Client: A phenylalanine on one strand of my target, a nonstructural protein, lies against a tyrosine and a leucine of my 94-residue helical minibinder.

The target sequence is: MSNKVLVSVYDKVAGLYSPVMTEVNTDSAIRNFKLGAKQNAQISACPQDYELHLICSMDDETGLVFRSTEEQSAPICLFKAVDLFSAE

The starting binder is: SMSKEEKRKQIAEFEKIMAVLAGQIDAVLARIIKLQKELAKAEAQAEGGVPGAQERIKELEAEIKRLRGIRQELQNAYLARAKIVVRLKRELNQ

Modelled complex:
Amino acid sequence: MSNKVLVSVYDKVAGLYSPVMTEVNTDSAIRNFKLGAKQNAQISACPQDYELHLICSMDDETGLVFRSTEEQSAPICLFKAVDLFSAE
Amino acid sequence: SMSKEEKRKQIAEFEKIMAVLAGQIDAVLARIIKLQKELAKAEAQAEGGVPGAQERIKELEAEIKRLRGIRQELQNAYLARAKIVVRLKRELNQ
């Protein structure tokens, strides 16, 4: 069985989600968000305003859409852009 | 073949199991999310030449991979039951 994850970038100032993107898994979604955030001027300038959220999962074979916690369904914050730019 | 009452009973049983699996899937995801934050920190340290940071990256990547495998097994168990529930619900509507 294989799954896709549906993710979106949440803009905390606008209060809006970007168009949904599909990824192989949450690790791939986080990696791609980290790479894209470093190349995106708005996110790099204001990382406190952006988060990557997990919207749902989908089964590739059946198209069945499911969320991890069905009864408490809200998007799950996978990664905050501020954590990418936090230097040691 | 299964009677309508047997189908309803199996749907109820599988949905209870699926709820437990969903909670376990979420718990594992929460641990992965914490480790991904630690990984980003270790990666920044490695770029700064901090001793031991590369070893920490390897440790974090290994643990994330292990947890991803566990989460995938739980999702497979969930989906196997979800597919049966969908089929039984369709049969009850015929």
């Amino acid at each position: 069985m294989s799954n896709k994850v549906l993710v979106s970038v949440y803009d905390k100032v606008a209060g809006l989600y970007s168009p949904v993107m599909t990824e192989v898994n949450t690790d791939s979604a986080i990696r791609n968000f980290k790479l894209g955030a470093k190349q995106n001027a708005q996110i790099s300038a204001c990382p406190q305003d952006y988060e990557l959220h997990l919207i749902c999962s989908m089964d590739d074979e059946t198209g069945l859409v499911f969320r991890s916690t069905e009864e408490q369904s809200a998007p799950i914050c996978l990664f905050k852009a501020v954590d990418l730019f936090s230097a040691e | 073949s299964m009677s309508k009452e047997e189908k309803r009973k199996q749907i109820a049983e599988f949905e209870k199991i699926m709820a437990v699996l969903a909670g376990q899937i979420d718990a594992v995801l929460a641990r992965i999310i914490k480790l991904q934050k630690e990984l980003a920190k270790a990666e920044a340290q490695a770029e700064g030449g901090v001793p031991g940071a590369q070893e920490r990256i390897k440790e974090l990547e290994a643990e994330i991979k292990r947890l991803r495998g566990i989460r995938q097994e739980l999702q497979n168990a969930y989906l196997a039951r979800a597919k049966i529930v969908v089929r039984l619900k369709r049969e009850l509507n015929q």

Consultant: That is the target's Phe66. Every structure and outcome here is computed, and none rests on an experiment. Each mutant is compared with the parent, meaning the best design so far.

Client: What about threonine in place of Asp26? On the binder's first helix, this aspartate hydrogen-bonds to the target's Ser68 and the backbone of Thr69.

Consultant: The mutant ranks far lower, and the model cannot place it reliably on the target. Threonine is uncharged and has less reach, so it probably cannot hold that loop as the carboxylate does.

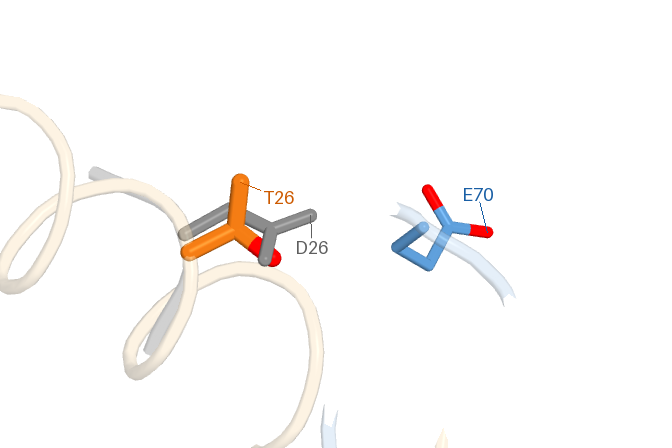
Threonine in place of Asp26 near target Glu70, with the parent overlaid on the new pose; the old side chain is gray, the new one orange and the target's residues blue. Each close-up shows one of several predicted models, with close polar atoms joined by dashes; some don't hold up in repeat predictions, and the text doesn't count them.

Client: And phenylalanine in place of Leu79, which rests against the target's Asp59 and Phe66 from the second helix?

Consultant: That is a better predicted binder and becomes the parent. The ring keeps both contacts and adds the target's Asn3, Leu64 and Val65, probably covering this largely nonpolar patch more fully. Binder Ala22 and Ile25 now meet Phe66 too, although Lys83 loses its salt bridge to target Glu61.

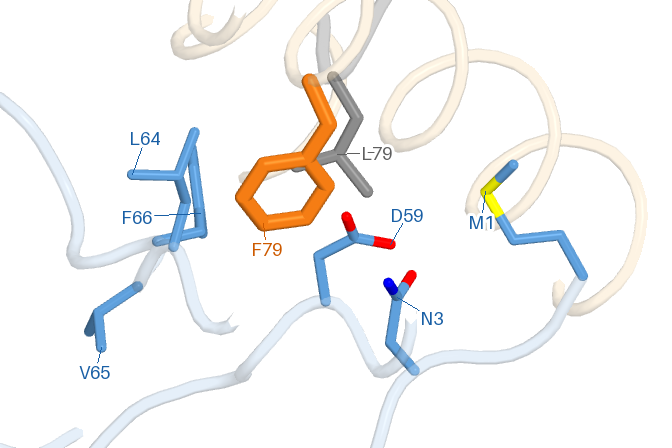
Phenylalanine in place of Leu79, among target Asn3, Asp59, Leu64, Val65 and Phe66.

Client: In this parent, Asp26 hydrogen-bonds to target Ser68. How does alanine in its place fare?

Consultant: By the model, it is far less likely to bind. Alanine makes no lasting contact with the target, and new polar contacts from binder Gln75 and Lys83 apparently cannot replace the missing bond.

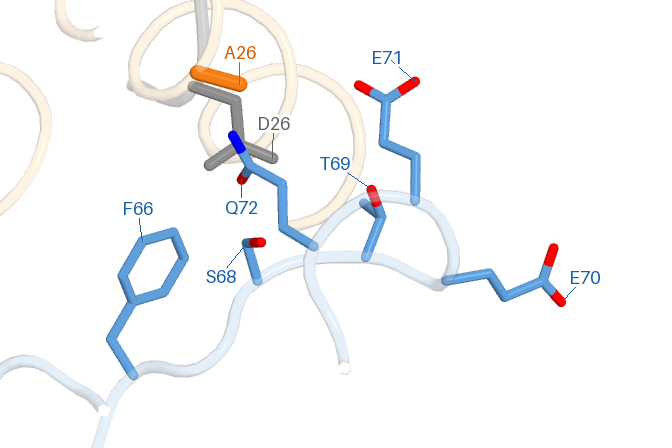
Alanine in place of Asp26, with target Phe66, Ser68, Thr69 and Glu70.

Client: Arg71, on the second helix, only grazes the target's Leu54, Ser57 and Phe66. What does leucine in its place do?

Consultant: It is predicted to be strongly deleterious. Leucine finds no stable partner, and binder Leu29 loses the target's Ile76 and Leu78. The long arginine may help seat the binder despite its light contact.

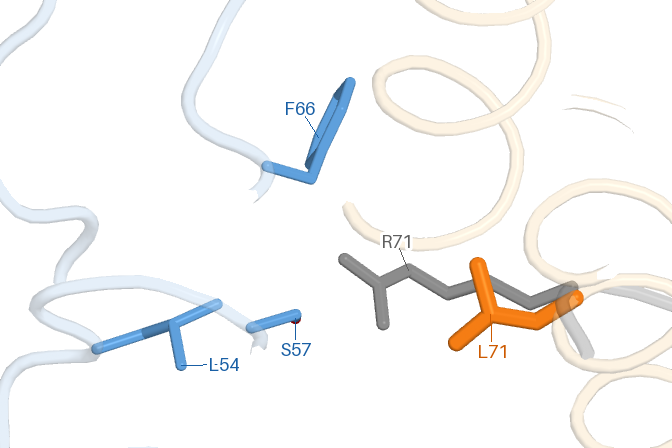
Leucine in place of Arg71, with target Leu54, Ser57 and Phe66.

Client: How about tyrosine in place of Leu39, a first-helix residue that just brushes target Lys34?

Consultant: It ranks far lower, with no dependable bound arrangement. So faint an original contact does not explain the drop.

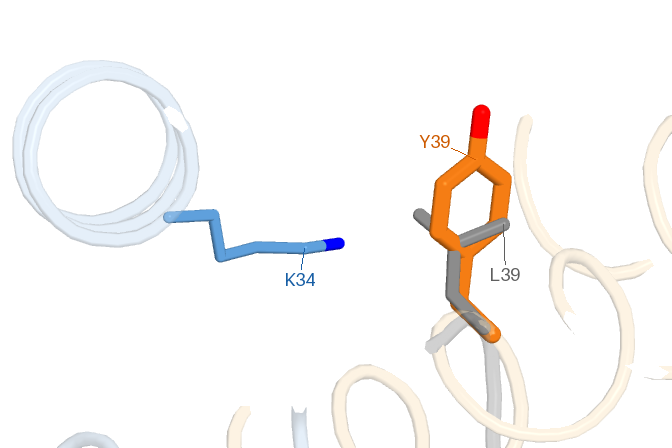
Tyrosine in place of Leu39, near target Lys34.

Client: And serine in place of Ile33, which sits against target Leu78 from the same helix?

Consultant: This is a much poorer predicted binder, and its position on the target is uncertain. A small polar side chain presumably cannot supply the hydrophobic contact that isoleucine offers Leu78.

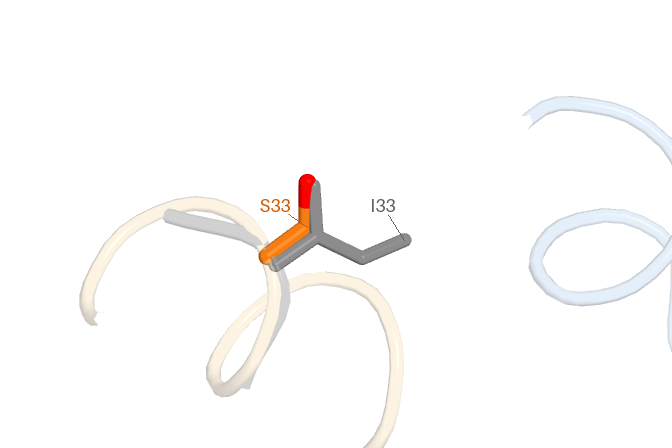
Serine in place of Ile33, with the parent overlaid on the new pose.

Client: What happens with serine in place of Asp26, the hydrogen-bond partner of target Ser68?

Consultant: The mutant ranks lower, though the drop is smaller than with threonine or alanine. Serine bonds to the backbone of Ser68, while binder Leu29 loses target Leu78. An unbranched side chain with a hydroxyl may do part of aspartate's job where the branched threonine cannot.

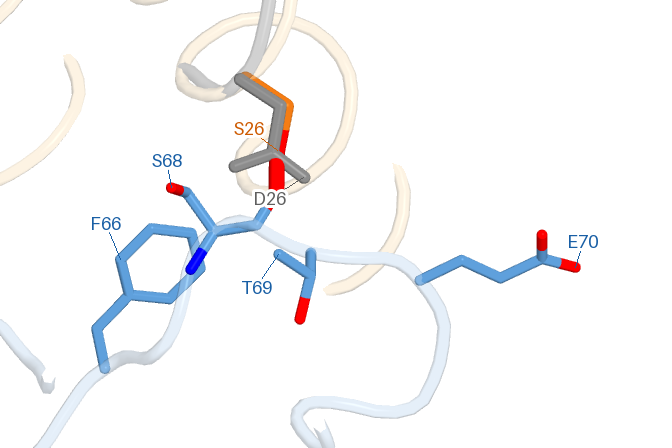
Serine in place of Asp26, with target Phe66, Ser68, Thr69 and Glu70.

Client: Asn76, on the second helix, lightly touches the target's Met1 and Asn3. What about threonine in its place?

Consultant: It is predicted to be neutral, so the parent stays. Threonine holds no consistent contact. Binder Gln72 loses a hydrogen bond to target Asn3, and Gln45 gains one to the backbone of target Ala87, which may even things out.

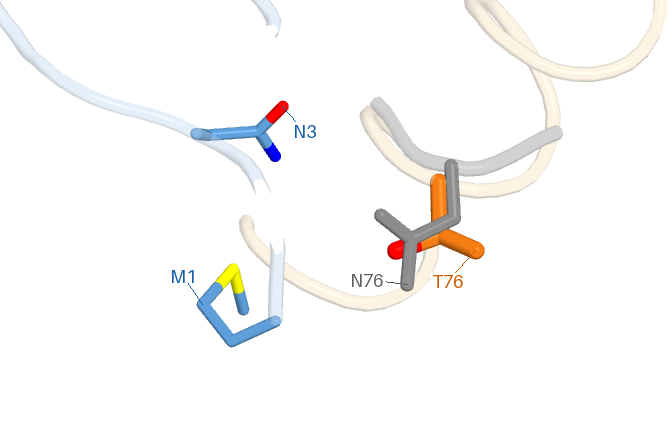
Threonine in place of Asn76, near target Met1 and Asn3.

Client: Leu29, on the first helix, nestles against the target's Ile76 and Leu78. How does tryptophan in its place do?

Consultant: It is far less likely to bind, by the model, and no convincing complex emerges. The double ring is probably too bulky for the space against that strand.

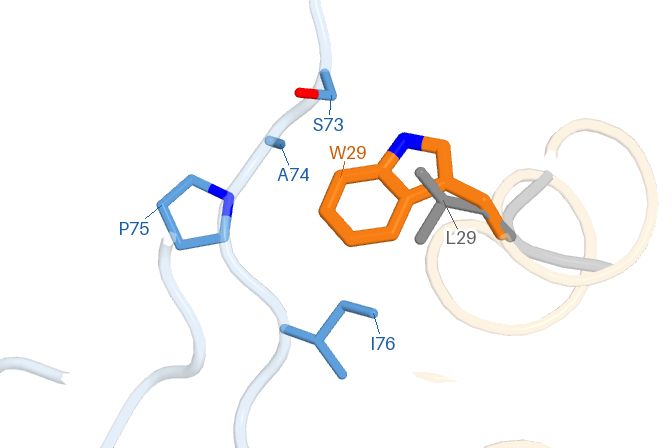
Tryptophan in place of Leu29, with the parent overlaid, near target Ser73, Ala74, Pro75 and Ile76.

Client: And histidine in place of Leu29, facing that same pair?

Consultant: This too ranks far lower and has no trustworthy placement. Histidine is smaller than tryptophan but flat and polar, so together they suggest a need for leucine's aliphatic shape.

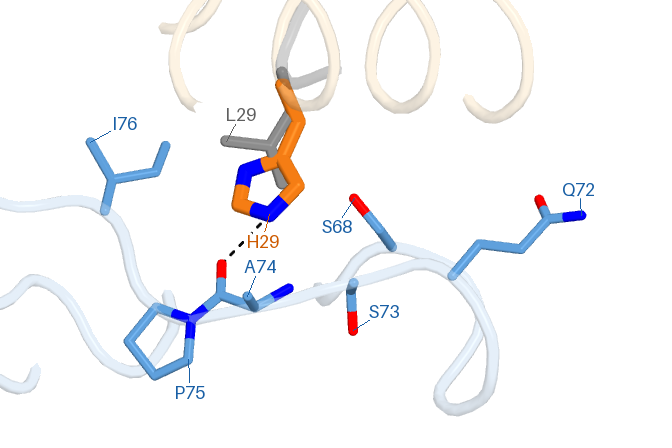
Histidine in place of Leu29, with the parent overlaid, near target Ser68, Gln72, Pro75 and Ile76.

Client: Further along that helix, Ala40 touches target Phe79. What of isoleucine in its place?

Consultant: The mutation is predicted to be strongly deleterious, leaving the binding geometry unresolved. There may be room for little more than a methyl group here.

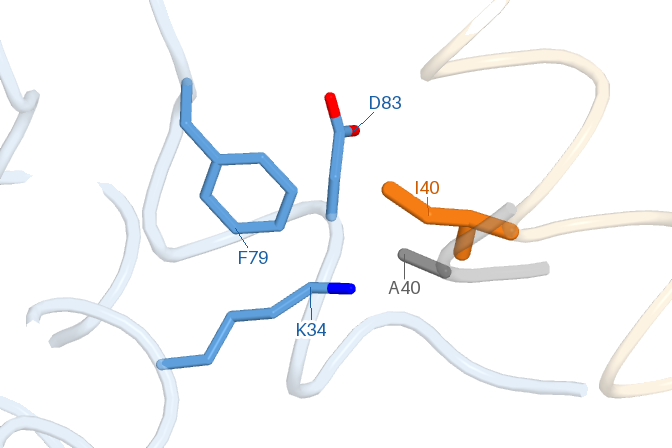
Isoleucine in place of Ala40, with target Lys34, Phe79 and Asp83.

Client: What about glutamine in place of Ile25, which leans on target Phe66 from the first helix?

Consultant: It ranks about level and is not kept. Glutamine still lies against Phe66, probably through its methylene groups, and a hydrogen bond to target Asn3 passes from binder Gln72 to Gln75.

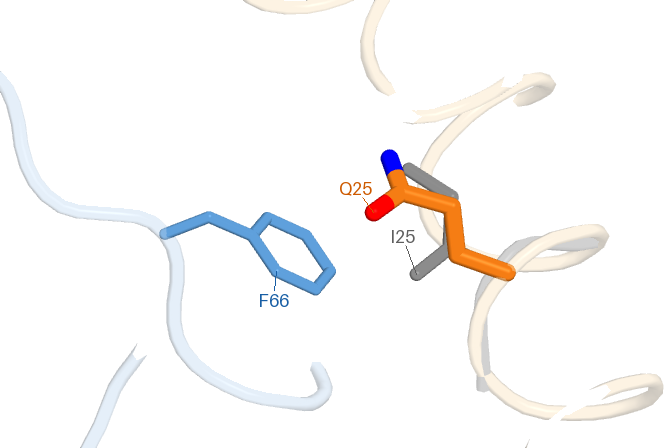
Glutamine in place of Ile25, beside target Phe66.

Client: Gln75, on the second helix, skims the target's Asn3, Ser57 and Phe66. How does leucine in its place compare?

Consultant: It ranks far higher and becomes the parent, with Phe79 retained in the binder. Leucine settles against all three residues, and binder Arg71 gains a hydrogen bond to Ser57. A nonpolar side chain probably covers the surface beside the Phe66 ring better than an amide, which is costly to strip of water.

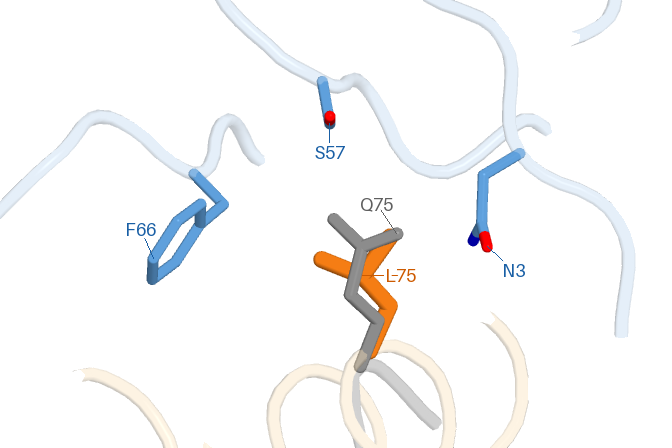
Leucine in place of Gln75, with target Asn3, Ser57 and Phe66.

Client: And leucine in place of nearby Tyr78, which also lies against target Phe66?

Consultant: That gives a much poorer predicted binder. Leucine still reaches Phe66, but the hydrogen bonds from binder Gln36 to target Asp27 and from Arg71 to target Ser57 disappear. Binder Asn76 trades contact with target Met1 for a bond to Asn3. The larger ring may help position both helices.

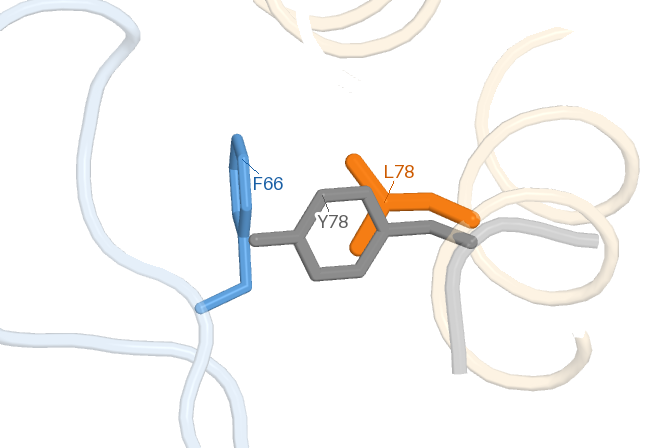
Leucine in place of Tyr78, beside target Phe66.

Client: What does tyrosine in place of Ala40 do, where the alanine meets target Phe79?

Consultant: The mutant ranks far lower. Tyrosine touches the target's Ile30 and Lys34 as well as Phe79, but binder Lys37 and Arg68 lose their packing against target Asp83 and Asp27, respectively. As with isoleucine, the extra bulk may wedge the surfaces apart.

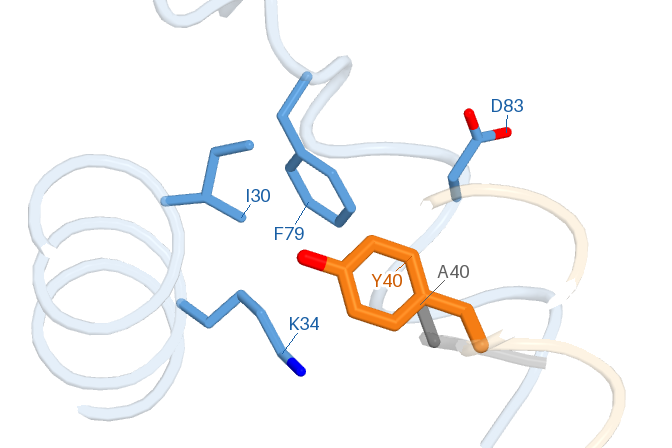
Tyrosine in place of Ala40, among target Ile30, Lys34, Phe79 and Asp83.

Client: Arg68, on the second helix, contacts target Asn25 and forms a salt bridge with Asp27. What about glutamate in its place?

Consultant: The model finds it more likely to bind, and it becomes the parent. The salt bridge goes, but glutamate hydrogen-bonds to the backbone of target Thr26 and Asp27 and to the Thr26 side chain, while binder Ile64 gains contact with Asp27. These target residues begin a helix, where free backbone NH groups probably welcome a carboxylate.

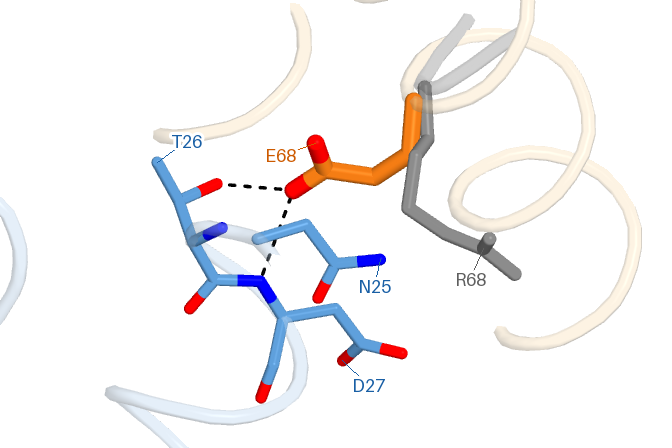
Glutamate in place of Arg68, with target Asn25, Thr26 and Asp27.

Client: How about tyrosine in place of Gln72, a turn further on and in marginal contact with target Asn3?

Consultant: It is predicted to be neutral and is not carried forward. The ring lies against target Ser2 and Asn3, and its backbone bonds to Asn3. Contact at this end of the target chain seems to add little.

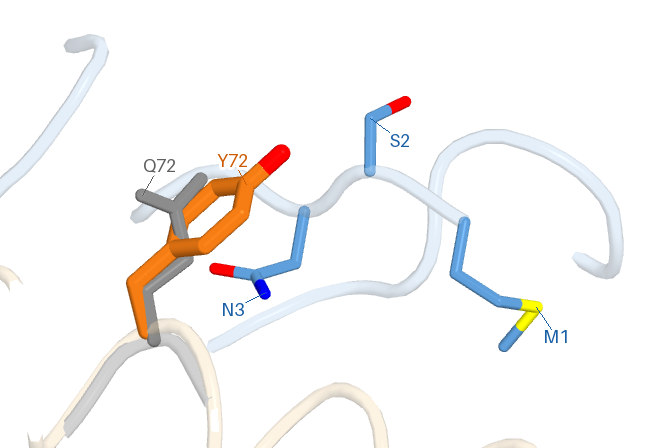
Tyrosine in place of Gln72, near target Met1, Ser2 and Asn3.

Client: And asparagine in place of Gln72, again beside target Asn3?

Consultant: It ranks about the same, so glutamine stays. Asparagine hydrogen-bonds to Asn3, perhaps merely replacing a bond to water.

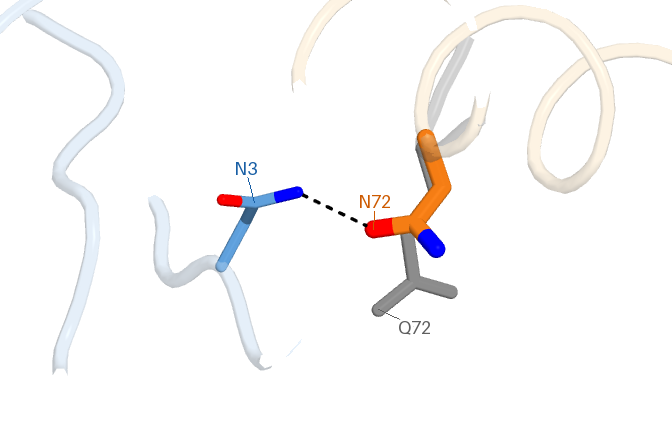
Asparagine in place of Gln72, beside target Asn3.

Client: Ala44, on the first helix, touches target Ala87. What does leucine in its place do?

Consultant: By the model, it is about as likely to bind, and the parent is unchanged. Leucine meets the target's Leu84, Phe85 and Ser86 instead. That tail may be flexible enough to suit either side chain.

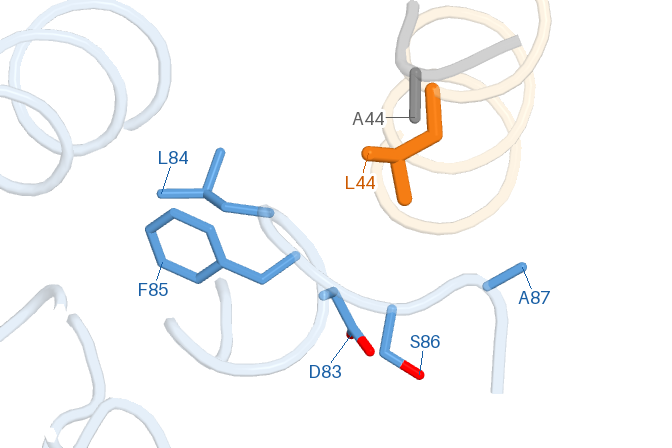
Leucine in place of Ala44, with target Leu84, Phe85, Ser86 and Ala87.

Client: Which design comes out best overall?

Consultant: The one with phenylalanine in place of Leu79, leucine in place of Gln75 and glutamate in place of Arg68. It ranks far higher than the start, and its interface is predicted with confidence.

Its sequence is: SMSKEEKRKQIAEFEKIMAVLAGQIDAVLARIIKLQKELAKAEAQAEGGVPGAQERIKELEAEIKRLEGIRQELLNAYFARAKIVVRLKRELNQ

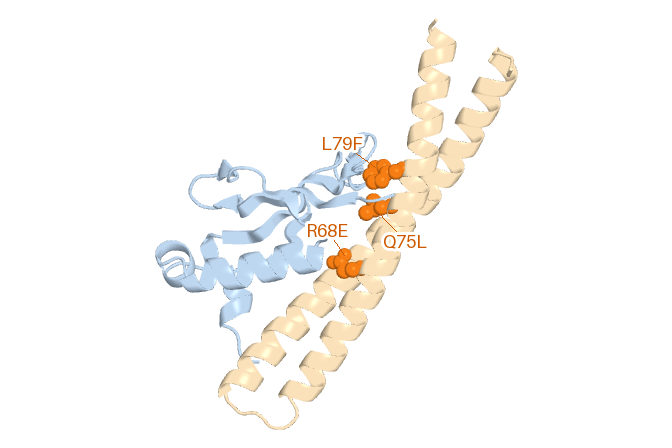
The whole complex, with the target pale blue, the binder pale orange and the side chains that differ from the start as orange spheres.

Client: So what does this target want from a binder?

Consultant: The predictions favor hydrophobic cover around the target's Phe66, from leucine at binder position 75 and aromatic rings at 78 and 79. They favor aliphatic Leu29 and Ile33 against the target strand bearing Ile76 and Leu78. They also favor two carboxylates on the binder, Asp26 for the target's Ser68 loop and Glu68 for the helix starting at Thr26.

Binder positions 25, 44, 72 and 76 tolerate the mutations tried, without predicted gain. The predictions argue against bulk at 40, rings at 29, a small polar residue at 33 and shorter neutral residues at 26. Leu39 and Arg71 are also best kept, since a light contact does not mean that a residue is free to change.